Client: How does a small helical binder hold a site that mixes positive charges and polar groups with glycine-rich loops and exposed hydrophobic side chains? The target is methylated-DNA--protein-cysteine methyltransferase from Polyangiaceae.

The target sequence is: MGARGRKEWVVSTALGPLRLRWSEQGLTGIRLLEEDEQTAGAMAATGATSTTSRPRDAHDEEVPDFVREAAARLAQHVAGEPQDLTGIPLDMRGLPDFHVQIYEAARRVGPGQTTTYGELAKQVGAPGSARAVGQAMAKNPFIVVMPCHRVLAAGQQPGGFSAPGGLVTKERLLRLEGAHMGPQQLTLLR

The starting 92-residue minibinder is: MKTFEELIADLRRALEDVVERVGDDALAKMFFGHLNEIEHGDFTREERYFYANMHKNHILDILKDEEDPELIRYRKELERRFDRVLDFVKNN

The predicted pose of the binder on its target:
């Protein structure tokens, strides 16, 4: 599996094109492609299309069912139809144990909810470790499914994101999910 | 009076002190990415203020539990430099 070329699928969504990568154990990456990375006439079909060349004997390149299901749920979620994303299998092999603990705790924060770096640290038994949680969020390989966009600075509206251009993405995700930031800010989300 | 570009340069130097002391490449990449967004983002004045304030609070919250006296000192200087950028953006 790992010896074959990287398997990926770009799914058009309301958030923009999401690139999914996977192994036999689950998704290994979910990334929002930047506008400059999009190709003109990109595969806009909802569903399973490959962004790689079309090999003539492509039986091995079929998109697995769990990836198709994940893509469908992601597309619906970011279109404003909240989905349960906690069942999407993620391949966390090779990640530090602390990061896995943080990601599992963060995955329990549902749409419309938020948490803080300090609260996640407490939940995994490491109070006072906000920097280590920040590192885990900065290295998040699974945008949306591992909801780093719901992790905020204490007492603040949306905090930063892991990628250099991610702040706008974080704001878009929170708006799509209807996260409550106060009565006045619900109007801004609409 | 310093220009926006000069204030951002001051802020970047303060951030360099912080990230060198922290010694974490992933956090450094994220923090400098935030600063690049503040400087180069295609924002209105109000949007730039909002995002700059969010990045300030995000970085400070990540570093809030640090006990290293030098890092605490660098963090405080970083906060002062952020506040100068925020004040400039709010008023210009």

Consultant: It has to cover nonpolar surface while leaving polar groups with partners or water. All structures and binding effects discussed here are predictions, and none is measured. Each trial is compared with the best design so far, the parent sequence, and replacements are always in the binder.

Client: What does L71->F in helix 4 do?

Consultant: Predicted binding is essentially unchanged, so the parent sequence stays. Leucine only grazes target R131, and phenylalanine finds no lasting contact. The binder shifts, with its L63 resting against that arginine in place of its V22 and L27.

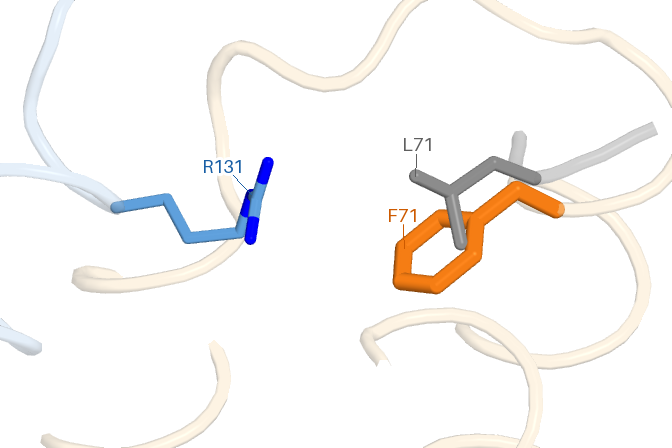
L71->F is shown near target R131, with the old side chain gray, the new one orange and target residues blue. In every panel, a dashed line is a polar contact in that particular model; the text follows the consensus of the predictions, so the two can differ.

Client: And F43->V, in a loop?

Consultant: It underperforms in silico. Phenylalanine lies against target V168, and the smaller valine loses that contact, probably for lack of reach. Binder V22 also loses its backbone hydrogen bond to target R131.

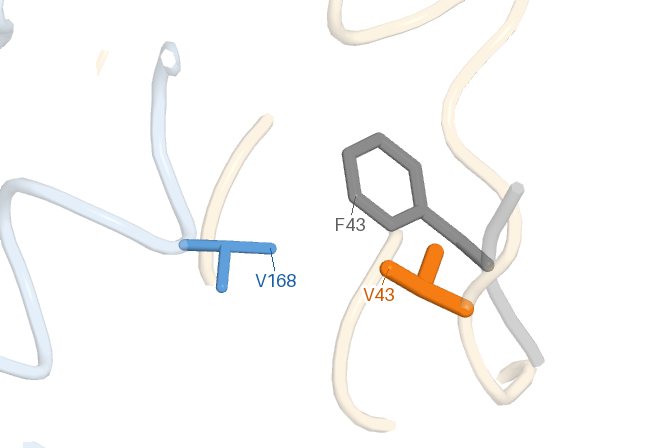
F43->V is shown beside target V168.

Client: What about H58->F/K64->Y, in helix 3 and the following loop?

Consultant: The pair is predicted to bind worse. Binder H58 hydrogen-bonds to target Y117 and the backbone of target G160, while binder K64 touches target A130. Phenylalanine cannot form those bonds, but the variant has no reliable placement, and either replacement could be responsible.

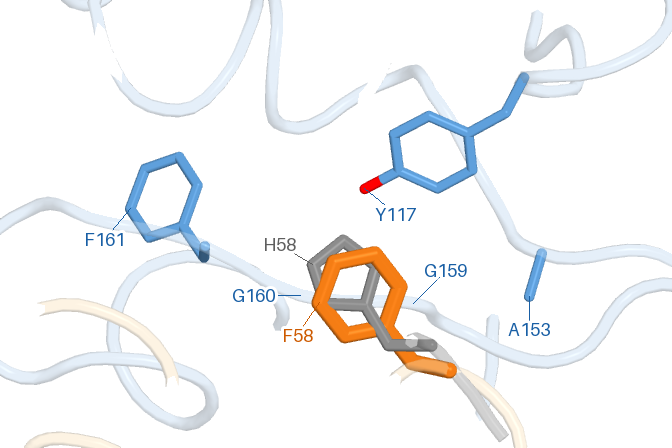
H58->F is shown with target Y117, G159 and G160.

Client: How does V22->A/A26->R/E66->K fare?

Consultant: Predicted binding is greatly reduced. In the parent sequence, V22 in helix 1 and the loop residue E66 both engage target R131, the latter through a salt bridge, and A26 in helix 2 meets target K139. The new arrangement is uncertain, but adding positive charges beside positive target residues plausibly causes repulsion.

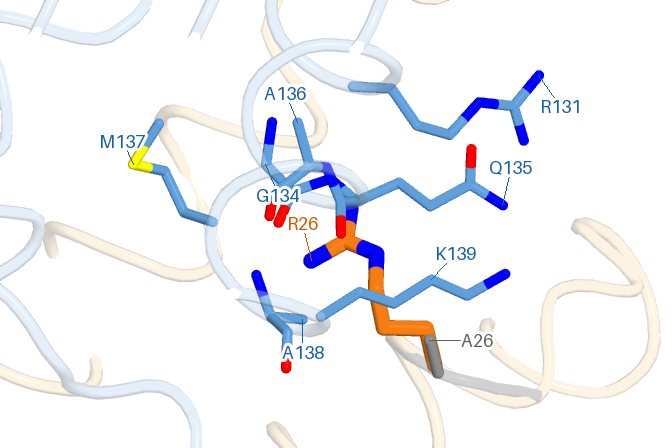
A26->R is overlaid on the earlier pose, near target Q135, A138 and K139.

Client: What happens with M30->Q/F43->L/L63->I?

Consultant: This is predicted to weaken binding sharply. Binder M30 in helix 2 covers target A138, binder F43 meets target V168, and binder L63 brushes target R131. Poorer nonpolar packing may be the cause, though there is no dependable pose to confirm it.

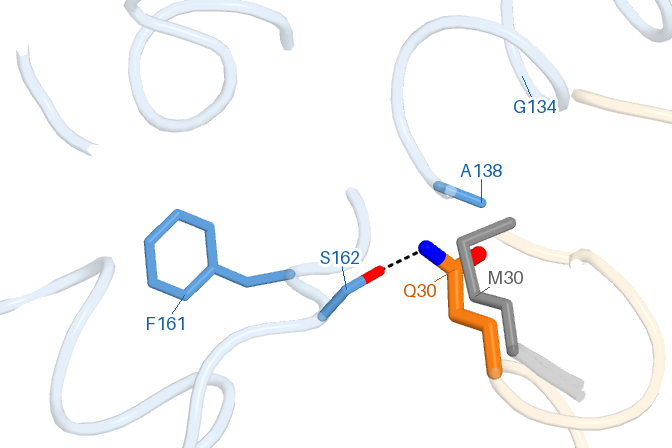
M30->Q is shown near target G134, A138 and F161.

Client: And H58->Q alone?

Consultant: It outperforms the parent sequence by a wide margin in silico and takes its place. Glutamine stays against target G159 and G160, although histidine's hydrogen bonds disappear. Binder H34 and I38 now reach target L167 as binder H55 leaves it, and binder E37 gains a hydrogen bond to the backbone of target V168. A flexible polar side chain may let helix 2 settle more closely.

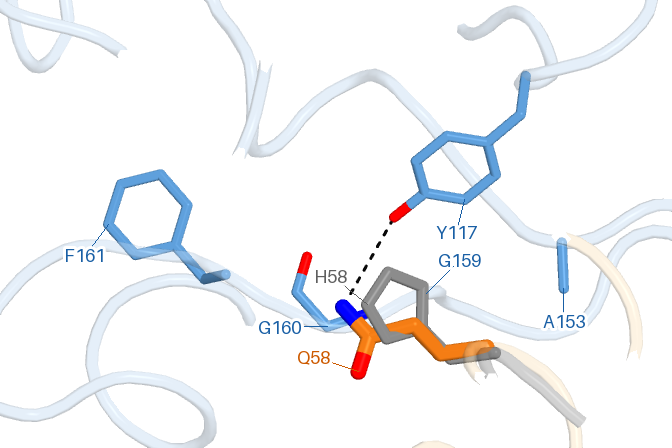
H58->Q is shown with target Y117, G159 and G160.

Client: What comes of E37->A/Y51->R/Q58->R?

Consultant: It is predicted to bind far worse. Binder E37 bonds to the backbone of target L167 and V168, which alanine's side chain cannot do. Arginines replace binder Y51, beside that same hydrophobic pair, and Q58, beside the target's glycines. Their charge may fit poorly, but the new contacts are unresolved.

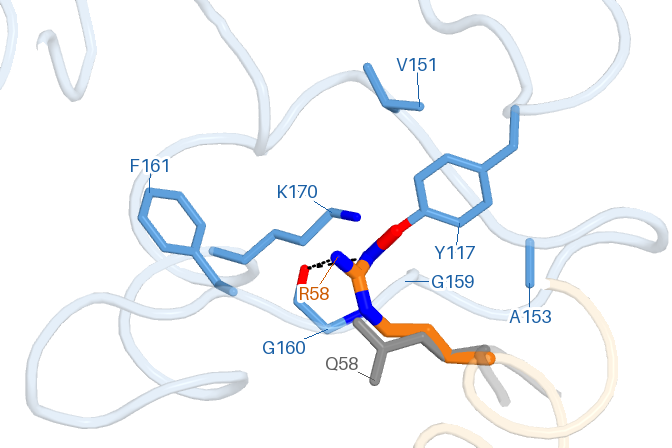
Q58->R is shown among target Y117, G159, G160 and K170.

Client: What about E37->Q/N57->Y/E66->Y?

Consultant: It underperforms heavily in silico, with no trustworthy pose. It alters binder E37's backbone-binding group, enlarges binder N57 beside target Q157, and removes the charge paired with target R131. Any of these could contribute.

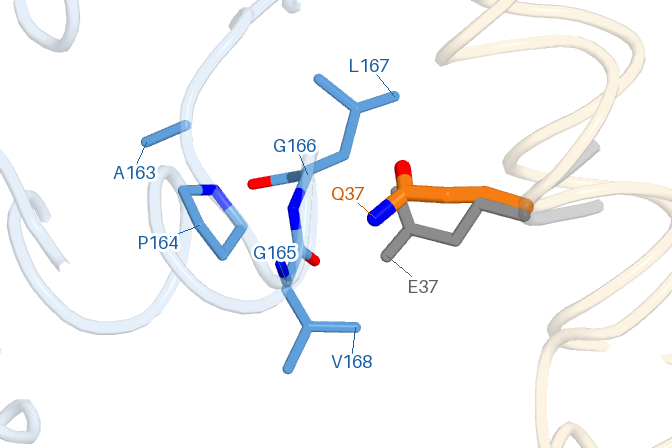
E37->Q is shown near target G165, L167 and V168.

Client: How does Q58->V compare?

Consultant: Predicted binding is reduced. Valine keeps target G159 but loses G160, and the recently gained contacts of binder E37 and I38 vanish. Since glutamine beats both valine and histidine, its combination of reach, polarity and flexibility seems to suit this loop.

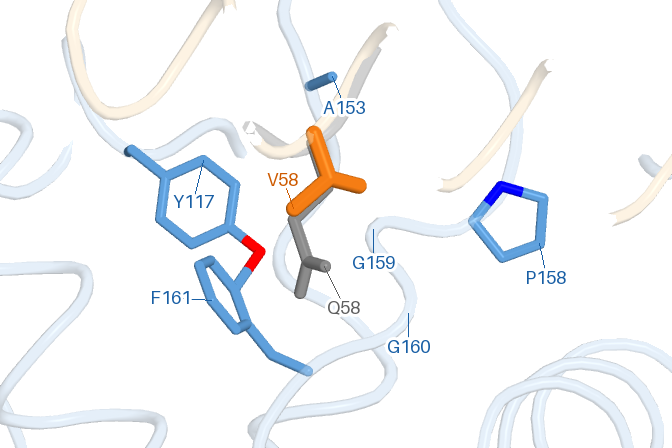
Q58->V is shown with target Y117, G159 and G160.

Client: And the loop replacements D24->S/E66->D?

Consultant: Together they are predicted to strengthen binding, and both enter the parent sequence. Serine keeps the hydrogen bond to target Q135, and the shorter aspartate keeps the salt bridge to target R131. Binder N57 gains a hydrogen bond to target Q156, and binder D65 gains one to the backbone of target A130. These may outweigh some lost packing, though neither replacement is tested alone.

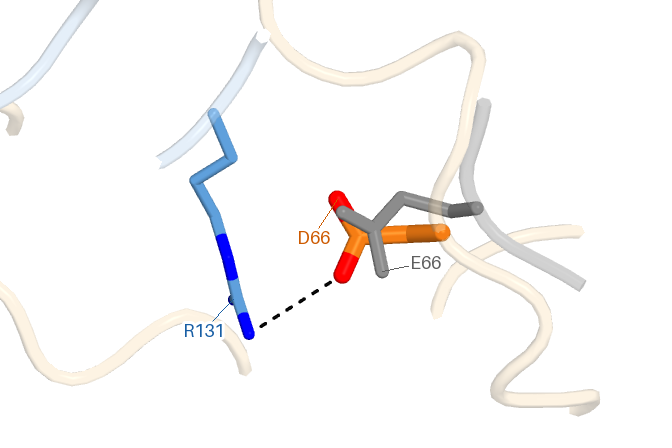
E66->D is shown beside target R131.

Client: What does L27->K/E37->F/I62->V do?

Consultant: It is predicted to bind much worse. Binder L27 and I62 lie against the target helix around R131 and G134, so the variant adds charge and removes bulk there. Phenylalanine also cannot keep binder E37's hydrogen bond. With no reliable pose, these remain possible explanations.

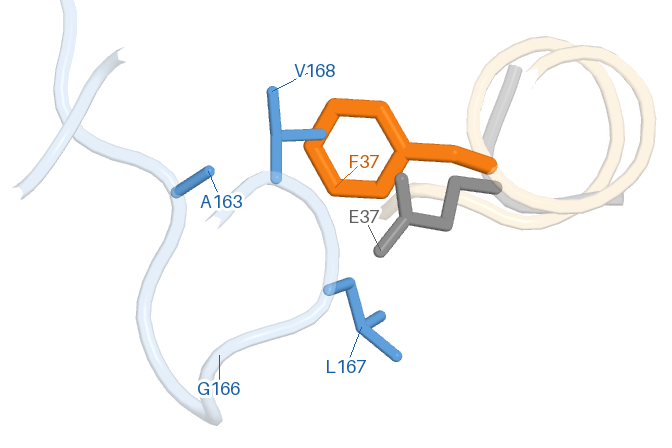
E37->F is overlaid on the earlier pose, near target G166, L167 and V168.

Client: What about Y49->P/H55->L/R75->M, in helices 3 and 4?

Consultant: Predicted binding is improved, and this becomes the parent sequence. None of these positions holds a steady target contact before or after, and binder S24 and Y51 lose hydrogen bonds. The contacts do not explain the gain.

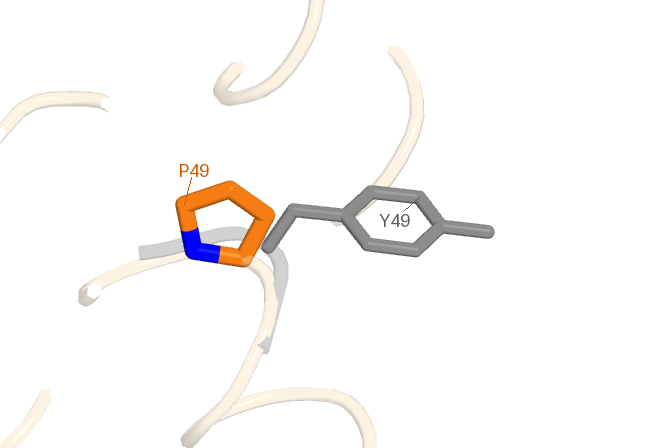
Y49->P is shown with no target residue close enough to draw.

Client: And D42->L, in a loop?

Consultant: It performs about the same in silico and is not kept. Neither side chain engages the target steadily, and a new contact between binder M54 and target E171 brings no evident benefit.

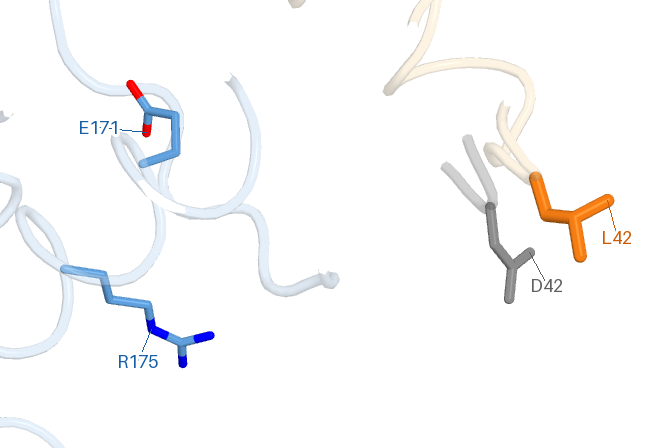
D42->L is shown with target E171 and R175.

Client: How does A26->I/E47->R/Y51->F fare?

Consultant: It is predicted to weaken binding. Isoleucine extends from target K139 to Q135 and A138, arginine forms a salt bridge with target E171, and phenylalanine meets target L167 and E171. However, the binder shifts, and its helix 3 positions 46, 47 and 50 all leave target F161. Uncovering that ring may cost more than the new contacts return.

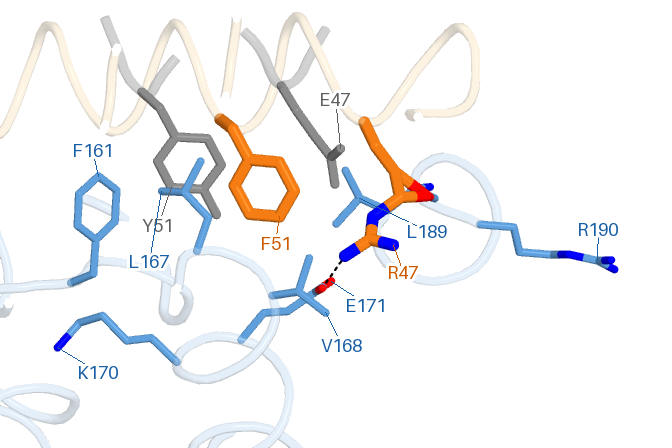
E47->R/Y51->F is shown near target F161, L167 and E171.

Client: What about A26->Q/Y51->F?

Consultant: This pair underperforms in silico. Glutamine still touches target K139, and phenylalanine adds target F161, V168 and E171 to tyrosine's contact with L167. The added contacts leave the decline unexplained, and either the larger residue at binder position 26 or the missing hydroxyl could matter.

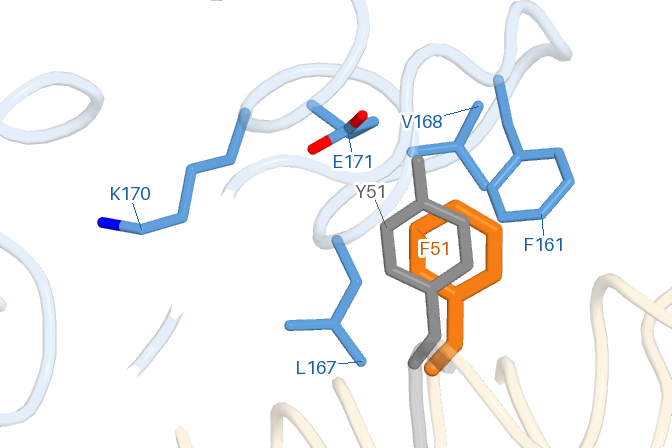
Y51->F is shown among target F161, L167, V168 and E171.

Client: And M30->L/E46->L/E47->T?

Consultant: Predicted binding is sharply reduced. Binder L30 keeps methionine's contact with target A138, but the other new residues lose the glutamates' packing against target F161. The pose moves and binder E37 loses its bond to target V168, so the damage may extend beyond the replaced residues.

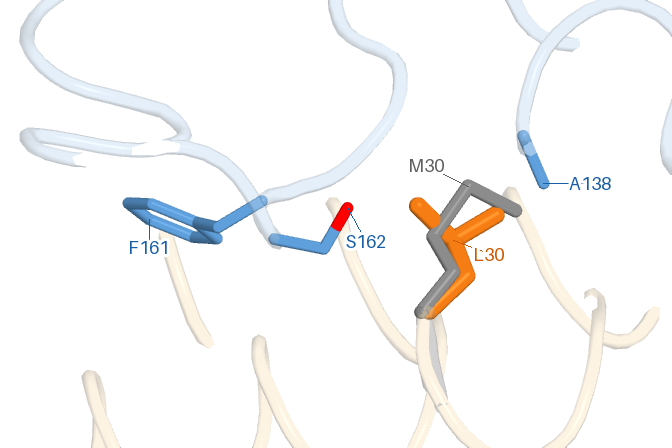
M30->L is shown near target A138, F161 and S162, with the old binder overlaid on the new pose.

Client: What happens with M30->L/D42->E/F50->A?

Consultant: It is predicted to bind far worse. Binder F50 spans target P158, G159 and F161, and alanine reaches none of them. The binder shifts, and its E46 and E47 also leave target F161. Binder position 42 stays out of contact and L30 still meets target A138. Losing the ring is a plausible cause, but M30->L appears in both this trial and the previous one and may share the blame.

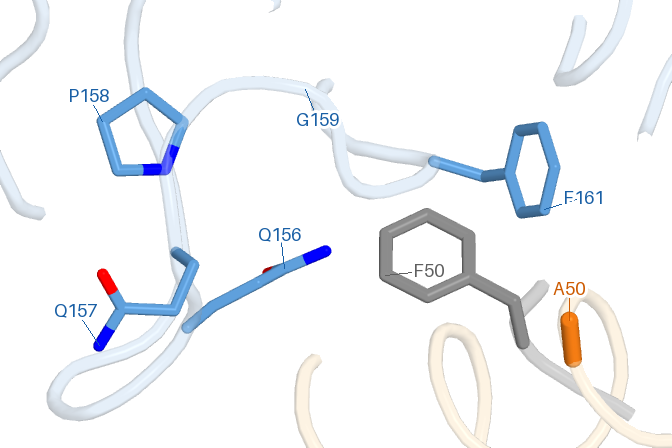
F50->A is shown near target P158, G159 and F161.

Client: Which design is best overall?

Consultant: The one carrying D24->S/Y49->P/H55->L/H58->Q/E66->D/R75->M. It is predicted to bind far better than the start, and its interface is modelled with confidence.

Its sequence is: MKTFEELIADLRRALEDVVERVGSDALAKMFFGHLNEIEHGDFTREERPFYANMLKNQILDILKDDEDPELIRYMKELERRFDRVLDFVKNN

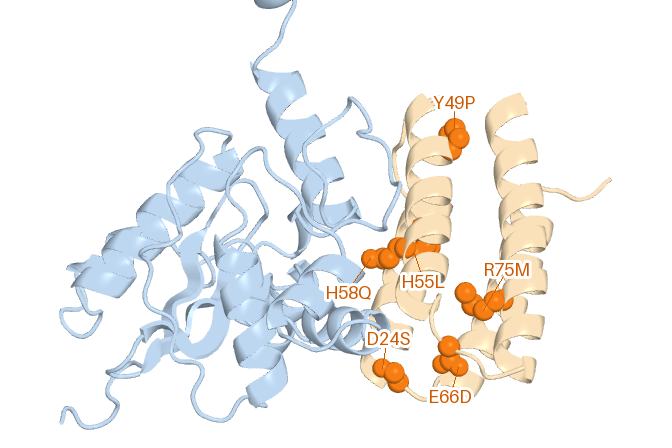
The final complex is shown with the target pale blue, the binder pale orange and side chains that differ from the start as orange spheres.

Client: So what does this target want from a binder?

Consultant: The predictions most clearly favor glutamine at binder position 58, near the target's glycine-rich loop, where in the final model it hydrogen-bonds to target Y117. Evidence from combined replacements favors an acid at binder position 66 for target R131, and glutamate at 37 for the backbone around target V168.

They also favor covered nonpolar surface. Binder L27, M30 and I62 lie along the target helix bearing G134 and A138, and binder I38 and Y51 meet target L167. The binder's aromatic F50, with E46 and E47, covers target F161.

The predictions disfavor valine at binder position 58 and, in the starting design, at 43. They also disfavor combinations that put positive charge near target R131 and K139, enlarge binder A26, replace binder M30 or E37, or uncover target F161, even when new contacts form elsewhere.